Reading a nanobody interface on a halobacterial methyltransferase domain

The target was an FkbM methyltransferase domain-containing protein from Halobacteria, possibly just one domain of it. The site spanned several strands, neighbouring loops and a short helical stretch, mixing acidic and hydrophobic side chains.

Target sequence: MNHRLYELYNRVIGIVQEQGVVELFKQSTHHLHNHYVAPKLPRTTANYNGIKVQAARYFDPYLSWRNKDLPNYESGIVSGLEEHVRPGDRIAIVGGGWGVTAVKAAQETGSTGEVIVYEGSIQEVKHVEDTIKKNDVQNRVEVIHSIVGPHISLRGKPGEASQISPEELPECDVLELDCEGSEIEILENLFIRPRAIVVETHGINGAPSSKVEDLLKNLSYSITSKQIADKGNTEMCIENDIYVLAAVQE

Starting nanobody: QVQLQESGGGLVQAGDSLRLSCAASGRTSHLRVSGWFRQAPGKEREFVAGISLKDGSTHYADFVKGRFTISRDNVKNTVYLQMNSLKPEDTAVYYCAAAQWKLIPTEEERYDYWGQGTQVTVSS

Backbone model:
Amino acid sequence: MNHRLYELYNRVIGIVQEQGVVELFKQSTHHLHNHYVAPKLPRTTANYNGIKVQAARYFDPYLSWRNKDLPNYESGIVSGLEEHVRPGDRIAIVGGGWGVTAVKAAQETGSTGEVIVYEGSIQEVKHVEDTIKKNDVQNRVEVIHSIVGPHISLRGKPGEASQISPEELPECDVLELDCEGSEIEILENLFIRPRAIVVETHGINGAPSSKVEDLLKNLSYSITSKQIADKGNTEMCIENDIYVLAAVQE
Amino acid sequence: QVQLQESGGGLVQAGDSLRLSCAASGRTSHLRVSGWFRQAPGKEREFVAGISLKDGSTHYADFVKGRFTISRDNVKNTVYLQMNSLKPEDTAVYYCAAAQWKLIPTEEERYDYWGQGTQVTVSS
Repeated sequence: MNHRLYELYNRVIGIVQEQGVVELFKQSTHHLHNHYVAPKLPRTTANYNGIKVQAARYFDPYLSWRNKDLPNYESGIVSGLEEHVRPGDRIAIVGGGWGVTAVKAAQETGSTGEVIVYEGSIQEVKHVEDTIKKNDVQNRVEVIHSIVGPHISLRGKPGEASQISPEELPECDVLELDCEGSEIEILENLFIRPRAIVVETHGINGAPSSKVEDLLKNLSYSITSKQIADKGNTEMCIENDIYVLAAVQE
Repeated sequence: QVQLQESGGGLVQAGDSLRLSCAASGRTSHLRVSGWFRQAPGKEREFVAGISLKDGSTHYADFVKGRFTISRDNVKNTVYLQMNSLKPEDTAVYYCAAAQWKLIPTEEERYDYWGQGTQVTVSS
């Protein structure tokens, strides 16, 4: 057998074996990391619209390229809060996310104001609690593990969020709604009349911007602004009718 | 869903003490603040004292000047107003109120639930 052919054969075999073994090793370590290691690692701080959040895990070799600051995170709601929150306001938030808008609301209302966050997901409750603590507003922000819906007794699961009806929302000065399609049902059953409402629309989830506008007008609110919900995702927001409406009581 | 019931009012002489109670029943787990207001004849209802149901912090109107003390018993869902060194100008209907917000407001429109009131009369 020619030495050149034997060397080529060994080179090809070595590449195939090395690539296959390396790829199998990468997949196995990624699975082990995600199930057994990553939950135990310390998290790193990221900045979402100027707010510190505990988003990424320390030493995550597969996700480090995507652990960026998000300067436009929830920019539409943040803008609506900046426009309408006054010092000393009580702000109710339905839908907590990472807690960015809770911190922004607490900062805008100052030391004499306060914030309540209703969040149905226990994981997002933890995100909000971590975020408010990280930004030193935990003494003015309360997080309630609850789903806000029109029929409280029909929705609960054992060991998960309690349910409250929209009629049970406390009197507040500003109401923020970002609850992934429940906005219509909340507005239809709202008994309180906050000075301002800031609501994110979700056209793909049955909360189109035109219907939310009509509901706000029927509640005797004047629309003060309509903005793209996330300036960092303009095309996606336009295509899916994801806007933020800010409105004030007439 | 929340009922507040005041008790302990009555007729007393100037310089006497009186203890008001406010028992809460119904869905009380969401309450964060309880307070006392009073209304004298021909006057607007005014803030007297408030207490955080979570951490026990208190706030008093300036006219109290250390004469009144608000306290709580979270096991009994009851809030108390101890009124010492009573004056004729303390004569009023005293109302218990409660709210779901944790900071103690002094504005009556910031309170979600109200009792029926209890009369306190201080004779000279």

Numbering runs sequentially along each chain, without an antibody scheme. All structures and binding outcomes here were computed, and none was measured. Each round was compared with the reference, the best design up to that point.

Round 1 made two replacements in the nanobody's CDR3, L103R and D112E. Leu103 lay against the target's Glu114 and hydrogen-bonded to it through its backbone, while Asp112 only grazed the target's Glu171. The variant won on predicted affinity and became the reference. Arg103 kept the backbone bond and also reached the target's Thr112. Glu112, one carbon longer than aspartate, lay against Glu171 and bonded to its backbone. Extra reach at either position may have helped, although the binder's Lys102 lost its bonds to the backbone of Gln138 and Asn139.

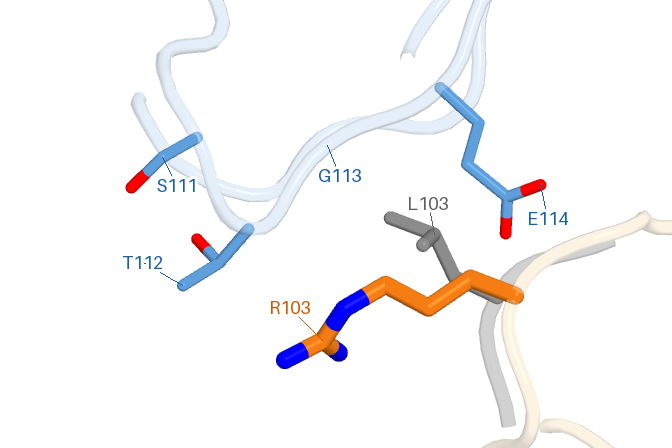
L103R beside target Thr112 and Glu114, with the old side chain gray, the new one orange and target residues blue. In every panel, a dashed line is a polar contact in that particular model; the text follows the consensus of the predictions, so the two can differ.

Round 2 tried R103N and E112D, shortening the side chains that met the target's Thr112, Glu114 and Glu171. The computed outcome was strongly negative for binding. Asn103 added a hydrogen bond to Glu114 but no longer reached Thr112, and Asp112 kept its bond to Glu171 without resting against it. Lost surface contact seemed to outweigh the extra bond.

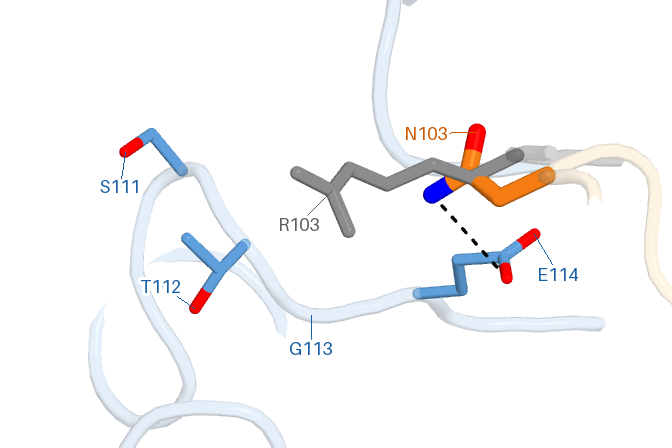
R103N beside target Thr112 and Glu114.

Round 3 paired R103N with D55S in CDR2. Arg103 touched the target's Thr112 and Glu114, whereas Asp55 had no stable partner. This mutant was expected to bind less avidly than the reference. Ser55 also stayed clear, Asn103 again traded Thr112 for a bond to Glu114, and Lys102 regained its bond to Asn139. The milder loss than in round 2 hinted that Glu112 was worth keeping, though D55S blurred the comparison.

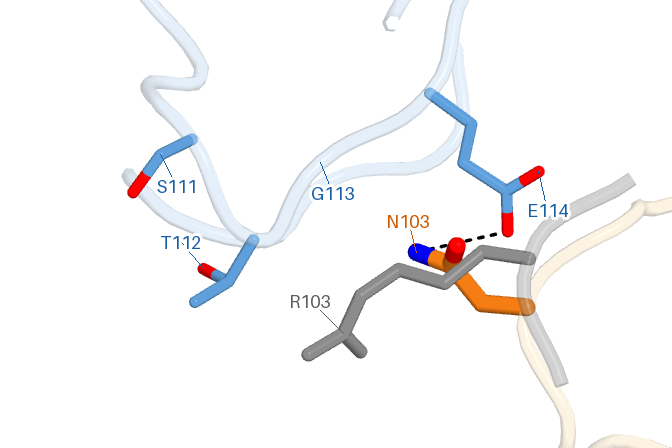
R103N with target residues Ser111 to Glu114.

Round 4 combined R32H in CDR1 with R103I. Arg32 lay against the target's Glu142 in a salt bridge, and Arg103 met Thr112 and Glu114. In the model, this looked like a step backward. His32 managed only a hydrogen bond to Glu142, while Ile103 preserved its predecessor's contacts. The lost salt bridge was a plausible cause, but both replacements removed positive charge near a glutamate.

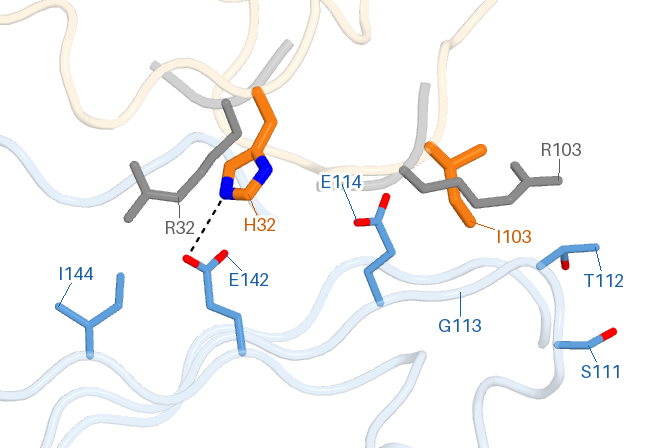
R32H and R103I with target Thr112, Glu114, Glu142 and Ile144.

Round 5 introduced Q100R and R103Y in CDR3. Gln100 rested on the target's Pro170, and Arg103 on Thr112 and Glu114. The variant lost heavily on predicted affinity. It could not be placed reliably on the target, so no contacts explained the result. Two bulky newcomers may have disturbed the loop.

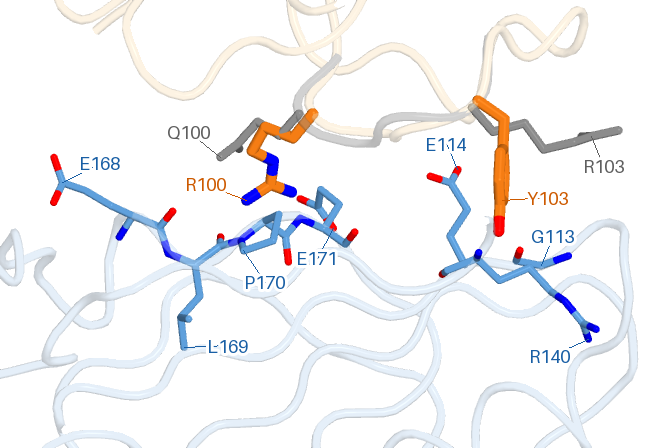
Q100R and R103Y laid onto the earlier design's pose, with target Glu114, Glu168 and Pro170.

Round 6 made the single replacement S52N in CDR2, where serine had no lasting target contact. The computed outcome was flat for binding, and the reference stayed. Asn52 found no partner either, as one might expect for a modest polar exchange outside the interface.

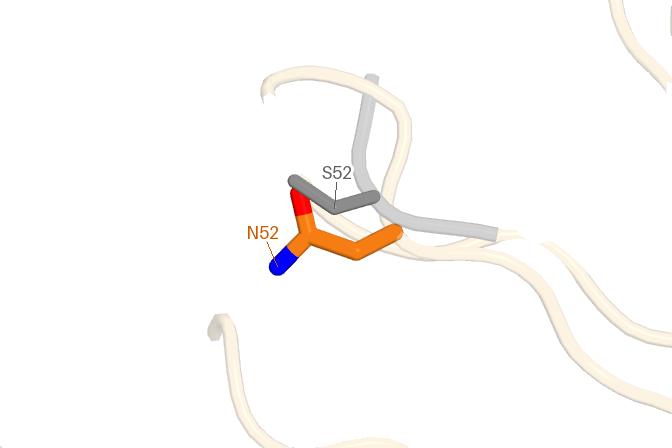
S52N, with no target residue close enough to be drawn.

Round 7 tested R27K in CDR1 and A99P in CDR3. Arg27 formed a salt bridge with the target's Glu168, and Ala99 brushed Arg90. The mutant was predicted to bind far less avidly, and no dependable binding geometry emerged. Lysine keeps the charge but lacks arginine's broad hydrogen-bonding head, while proline restricts the backbone and removes its amide hydrogen. Either could have been responsible.

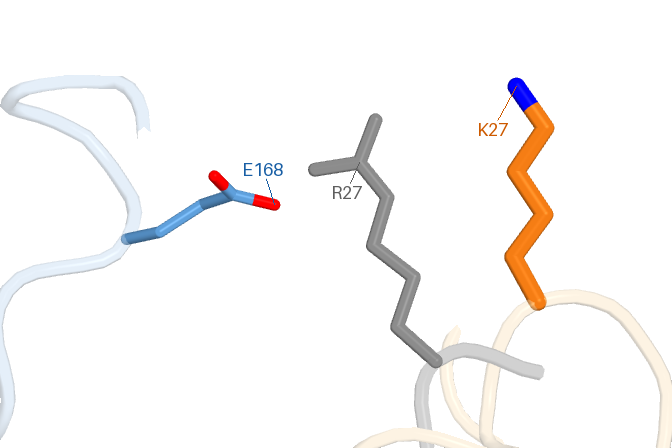
R27K laid onto the earlier design's pose, near target Glu168.

Round 8 brought V33T in CDR1 and K102M in CDR3. Val33 had no regular target contact, and Lys102 bonded through its backbone to the target's Glu114. The modelled pair looked like an improvement, and both replacements entered the reference. Met102 kept that bond and settled against Glu142, while Thr33 remained out of contact. Methionine's flexible, uncharged chain may have fitted along the glutamate's carbons, but an indirect contribution from Thr33 could not be excluded.

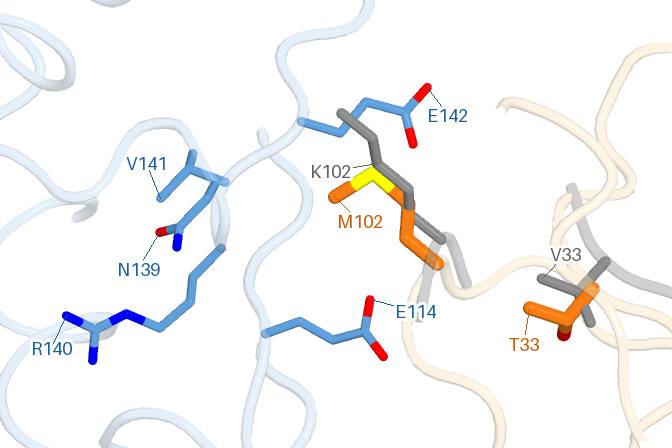
K102M and V33T with target Glu114, Arg140 and Glu142.

Round 9 combined R27F with E112D. Arg27 lay along the target's Glu168 in a salt bridge, and Glu112 rested on Glu171 and bonded to its backbone. Against the reference, the variant lost badly on predicted affinity. Phe27 hardly reached Glu168, Asp112 retained only the hydrogen bond, and the binder's Arg110 lost a bond to the backbone of Gly88. Weakening two separate anchors probably explained the drop.

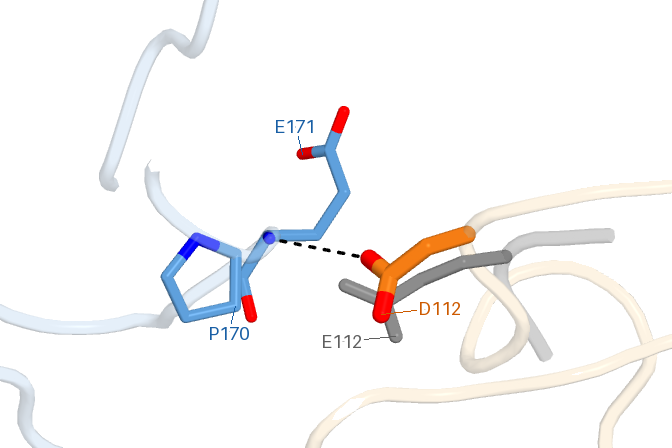
E112D beside target Pro170 and Glu171.

Round 10 tried H30V in CDR1 and W101D in CDR3. His30 skimmed the target's Ile164. Trp101 sat among Arg90, Ile91, Ala92, Glu114, Val115, Ile116, Pro170, Glu171 and Cys172, and bonded to the Glu171 backbone. The computed effect on binding was sharply negative, with no trustworthy placement of the nanobody. A small, charged aspartate is a poor substitute for an indole in a largely hydrophobic pocket, making W101D the likelier cause, though it was not tested alone.

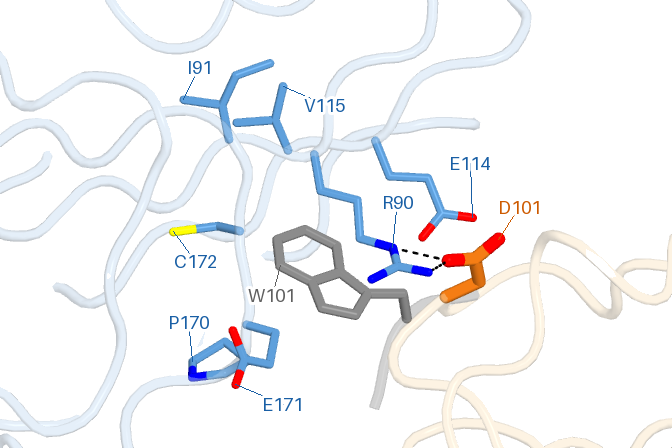
W101D with target Arg90, Ile91, Val115, Pro170 and Cys172.

Round 11 made R27Y and R103Q. Arg27 held its salt bridge to the target's Glu168. Arg103 touched Thr112 and, in this reference, bonded to its backbone as well as to Glu114. The mutant was expected to bind less avidly. Tyr27 only brushed Ile164 and Glu168, whereas Gln103 still met Thr112 and Glu114 and bonded to the backbone of Ser111 and Gly113. Those neutral bonds apparently could not make up for the two lost charges.

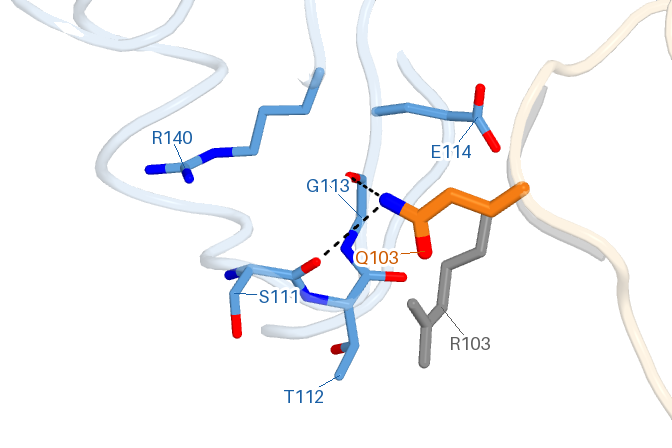
R103Q with target Ser111, Thr112, Gly113 and Glu114.

Round 12 placed H30Y and R32G in CDR1. His30 was in marginal contact with the target's Ile164, and Arg32 was salt-bridged to Glu142. The prediction looked like a long step backward. Tyr30 reached Ile144, but Gly32 had no side chain to offer Glu142. Elsewhere in the binder, Arg27 left Glu168 for Ser162, Trp101 lost Ala92, and Gln100 gained bonds to Tyr118 and the Glu168 backbone. The loop seemed to have shifted, at the cost of both its salt bridges.

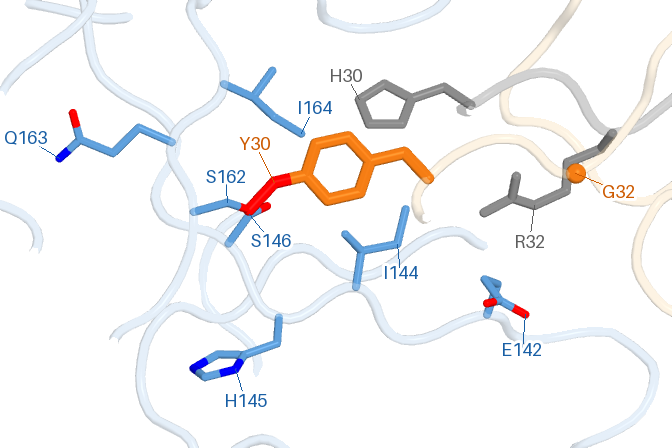
H30Y and R32G with target Glu142, Ile144, Ser162 and Ile164.

Round 13 tested W101R and E112W. Trp101 filled the pocket around the target's Ile91, Val115 and Pro170, and Glu112 lay against Glu171. The variant lost by a wide margin on predicted affinity and had no convincing position on the target. Arginine would bring a charge into hydrophobic surroundings near Arg90, and a tryptophan at binder position 112 might crowd the pocket's rim, but their effects could not be separated.

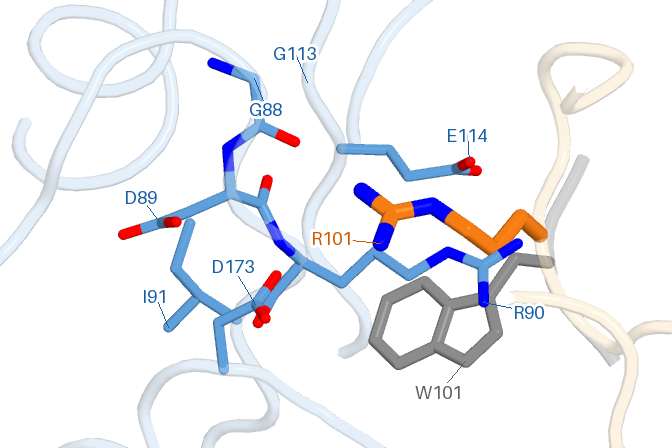
W101R laid onto the earlier design's pose, with target Arg90, Ile91, Glu114 and Asp173.

Round 14 changed only H30L, at the histidine that grazed the target's Ile164. The computed outcome was positive for binding, and this became the reference. Leu30 lay against Glu168. The binder's framework Gln1 also gained contact with Glu168 and a bond to the Glu167 backbone, while Arg27 bonded to the Gln163 backbone. Leucine may have fitted the carbon stem of Glu168 and helped its neighbours settle. Here the gain could be assigned to one replacement.

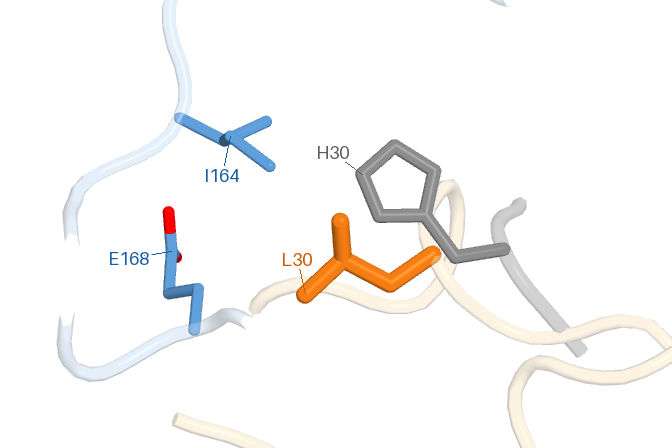
H30L with target Ile164 and Glu168.

Round 15 paired R27H with A99P. Arg27 engaged the target's Glu168 and the Gln163 backbone, and Ala99 lightly touched Arg90. The mutant was predicted to bind much less avidly. His27 touched and hydrogen-bonded to Glu168, but the salt bridge and the Gln163 bond were gone. Gln1 lost its bond to Glu167, although Leu30 gained Ile164. Pro99 still just skimmed Arg90, so the visible damage centred on position 27, with backbone strain from proline also possible.

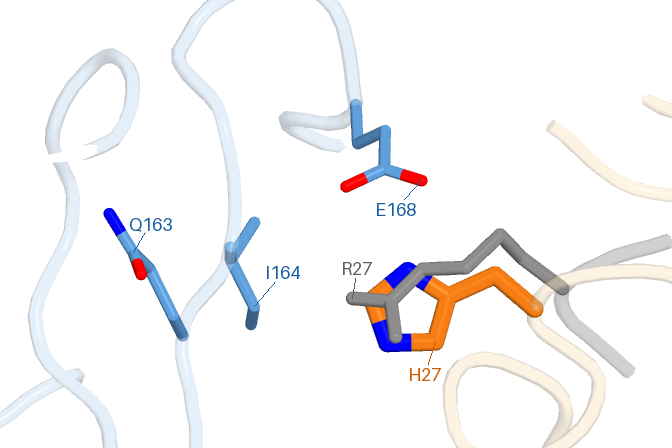
R27H with target Gln163, Ile164 and Glu168.

Round 16 combined Q100F with R103N. Gln100 rested on the target's Pro170 and bonded to the Glu168 backbone, while Arg103 engaged Thr112 and Glu114. In the model, this looked like a major step backward. Phe100 kept Pro170, but its ring could not supply the hydrogen bond. Asn103 retained the backbone bonds and gained contact with Glu114, yet no longer lay against Thr112. Gln1 lost Glu167 and Glu168, and Arg27 lost Gln163, suggesting that the surrounding network had loosened.

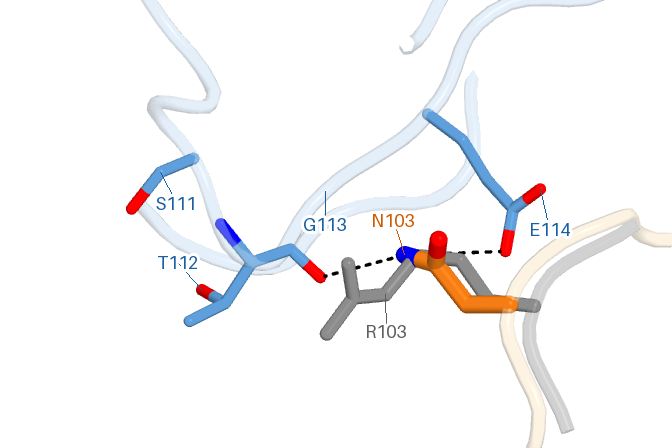
R103N with target Ser111, Thr112, Gly113 and Glu114.

The best design overall was the round 14 variant, carrying H30L, V33T, K102M, L103R and D112E. Its predicted binding was far better than the starting nanobody's, and its interface was modelled with confidence.

Final nanobody: QVQLQESGGGLVQAGDSLRLSCAASGRTSLLRTSGWFRQAPGKEREFVAGISLKDGSTHYADFVKGRFTISRDNVKNTVYLQMNSLKPEDTAVYYCAAAQWMRIPTEEERYEYWGQGTQVTVSS

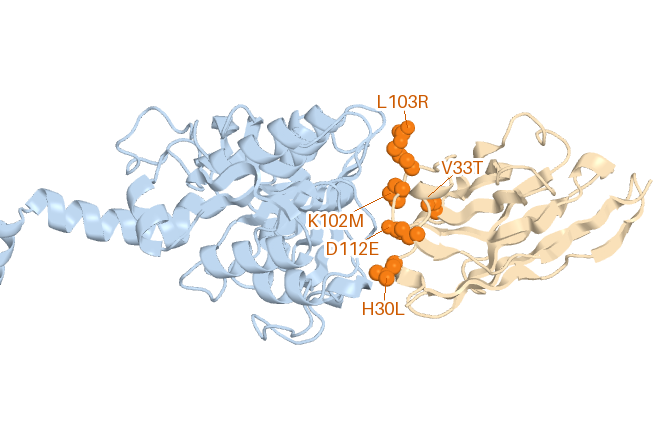
The whole final complex, with the target pale blue, the binder pale orange and side chains differing from the start as orange spheres.

For this target, the predictions favored a large aromatic anchor, the binder's Trp101, in the pocket lined by Ile91, Ala92, Val115, Ile116 and Pro170. Around it they favored arginines at binder positions 27 and 32, facing Glu168 and Glu142. Arg110, never varied, supplied another salt bridge, to Asp173. Binder positions 102 and 103 held Glu114 through their backbone, and did best with the long side chains of methionine and arginine. At the other edge, the preferred binder residues were a nonpolar leucine at 30, a hydrogen-bonding glutamine at 100 and a glutamate at 112, long enough to rest on Glu171.

The predictions argued against charge at binder position 101, replacing either CDR1 arginine, shortening 103 or 112, and proline at 99. Those warnings all came from paired replacements, so they were less certain for any single residue. Extra hydrogen bonds did not rescue variants that gave up a salt bridge or close side-chain contact.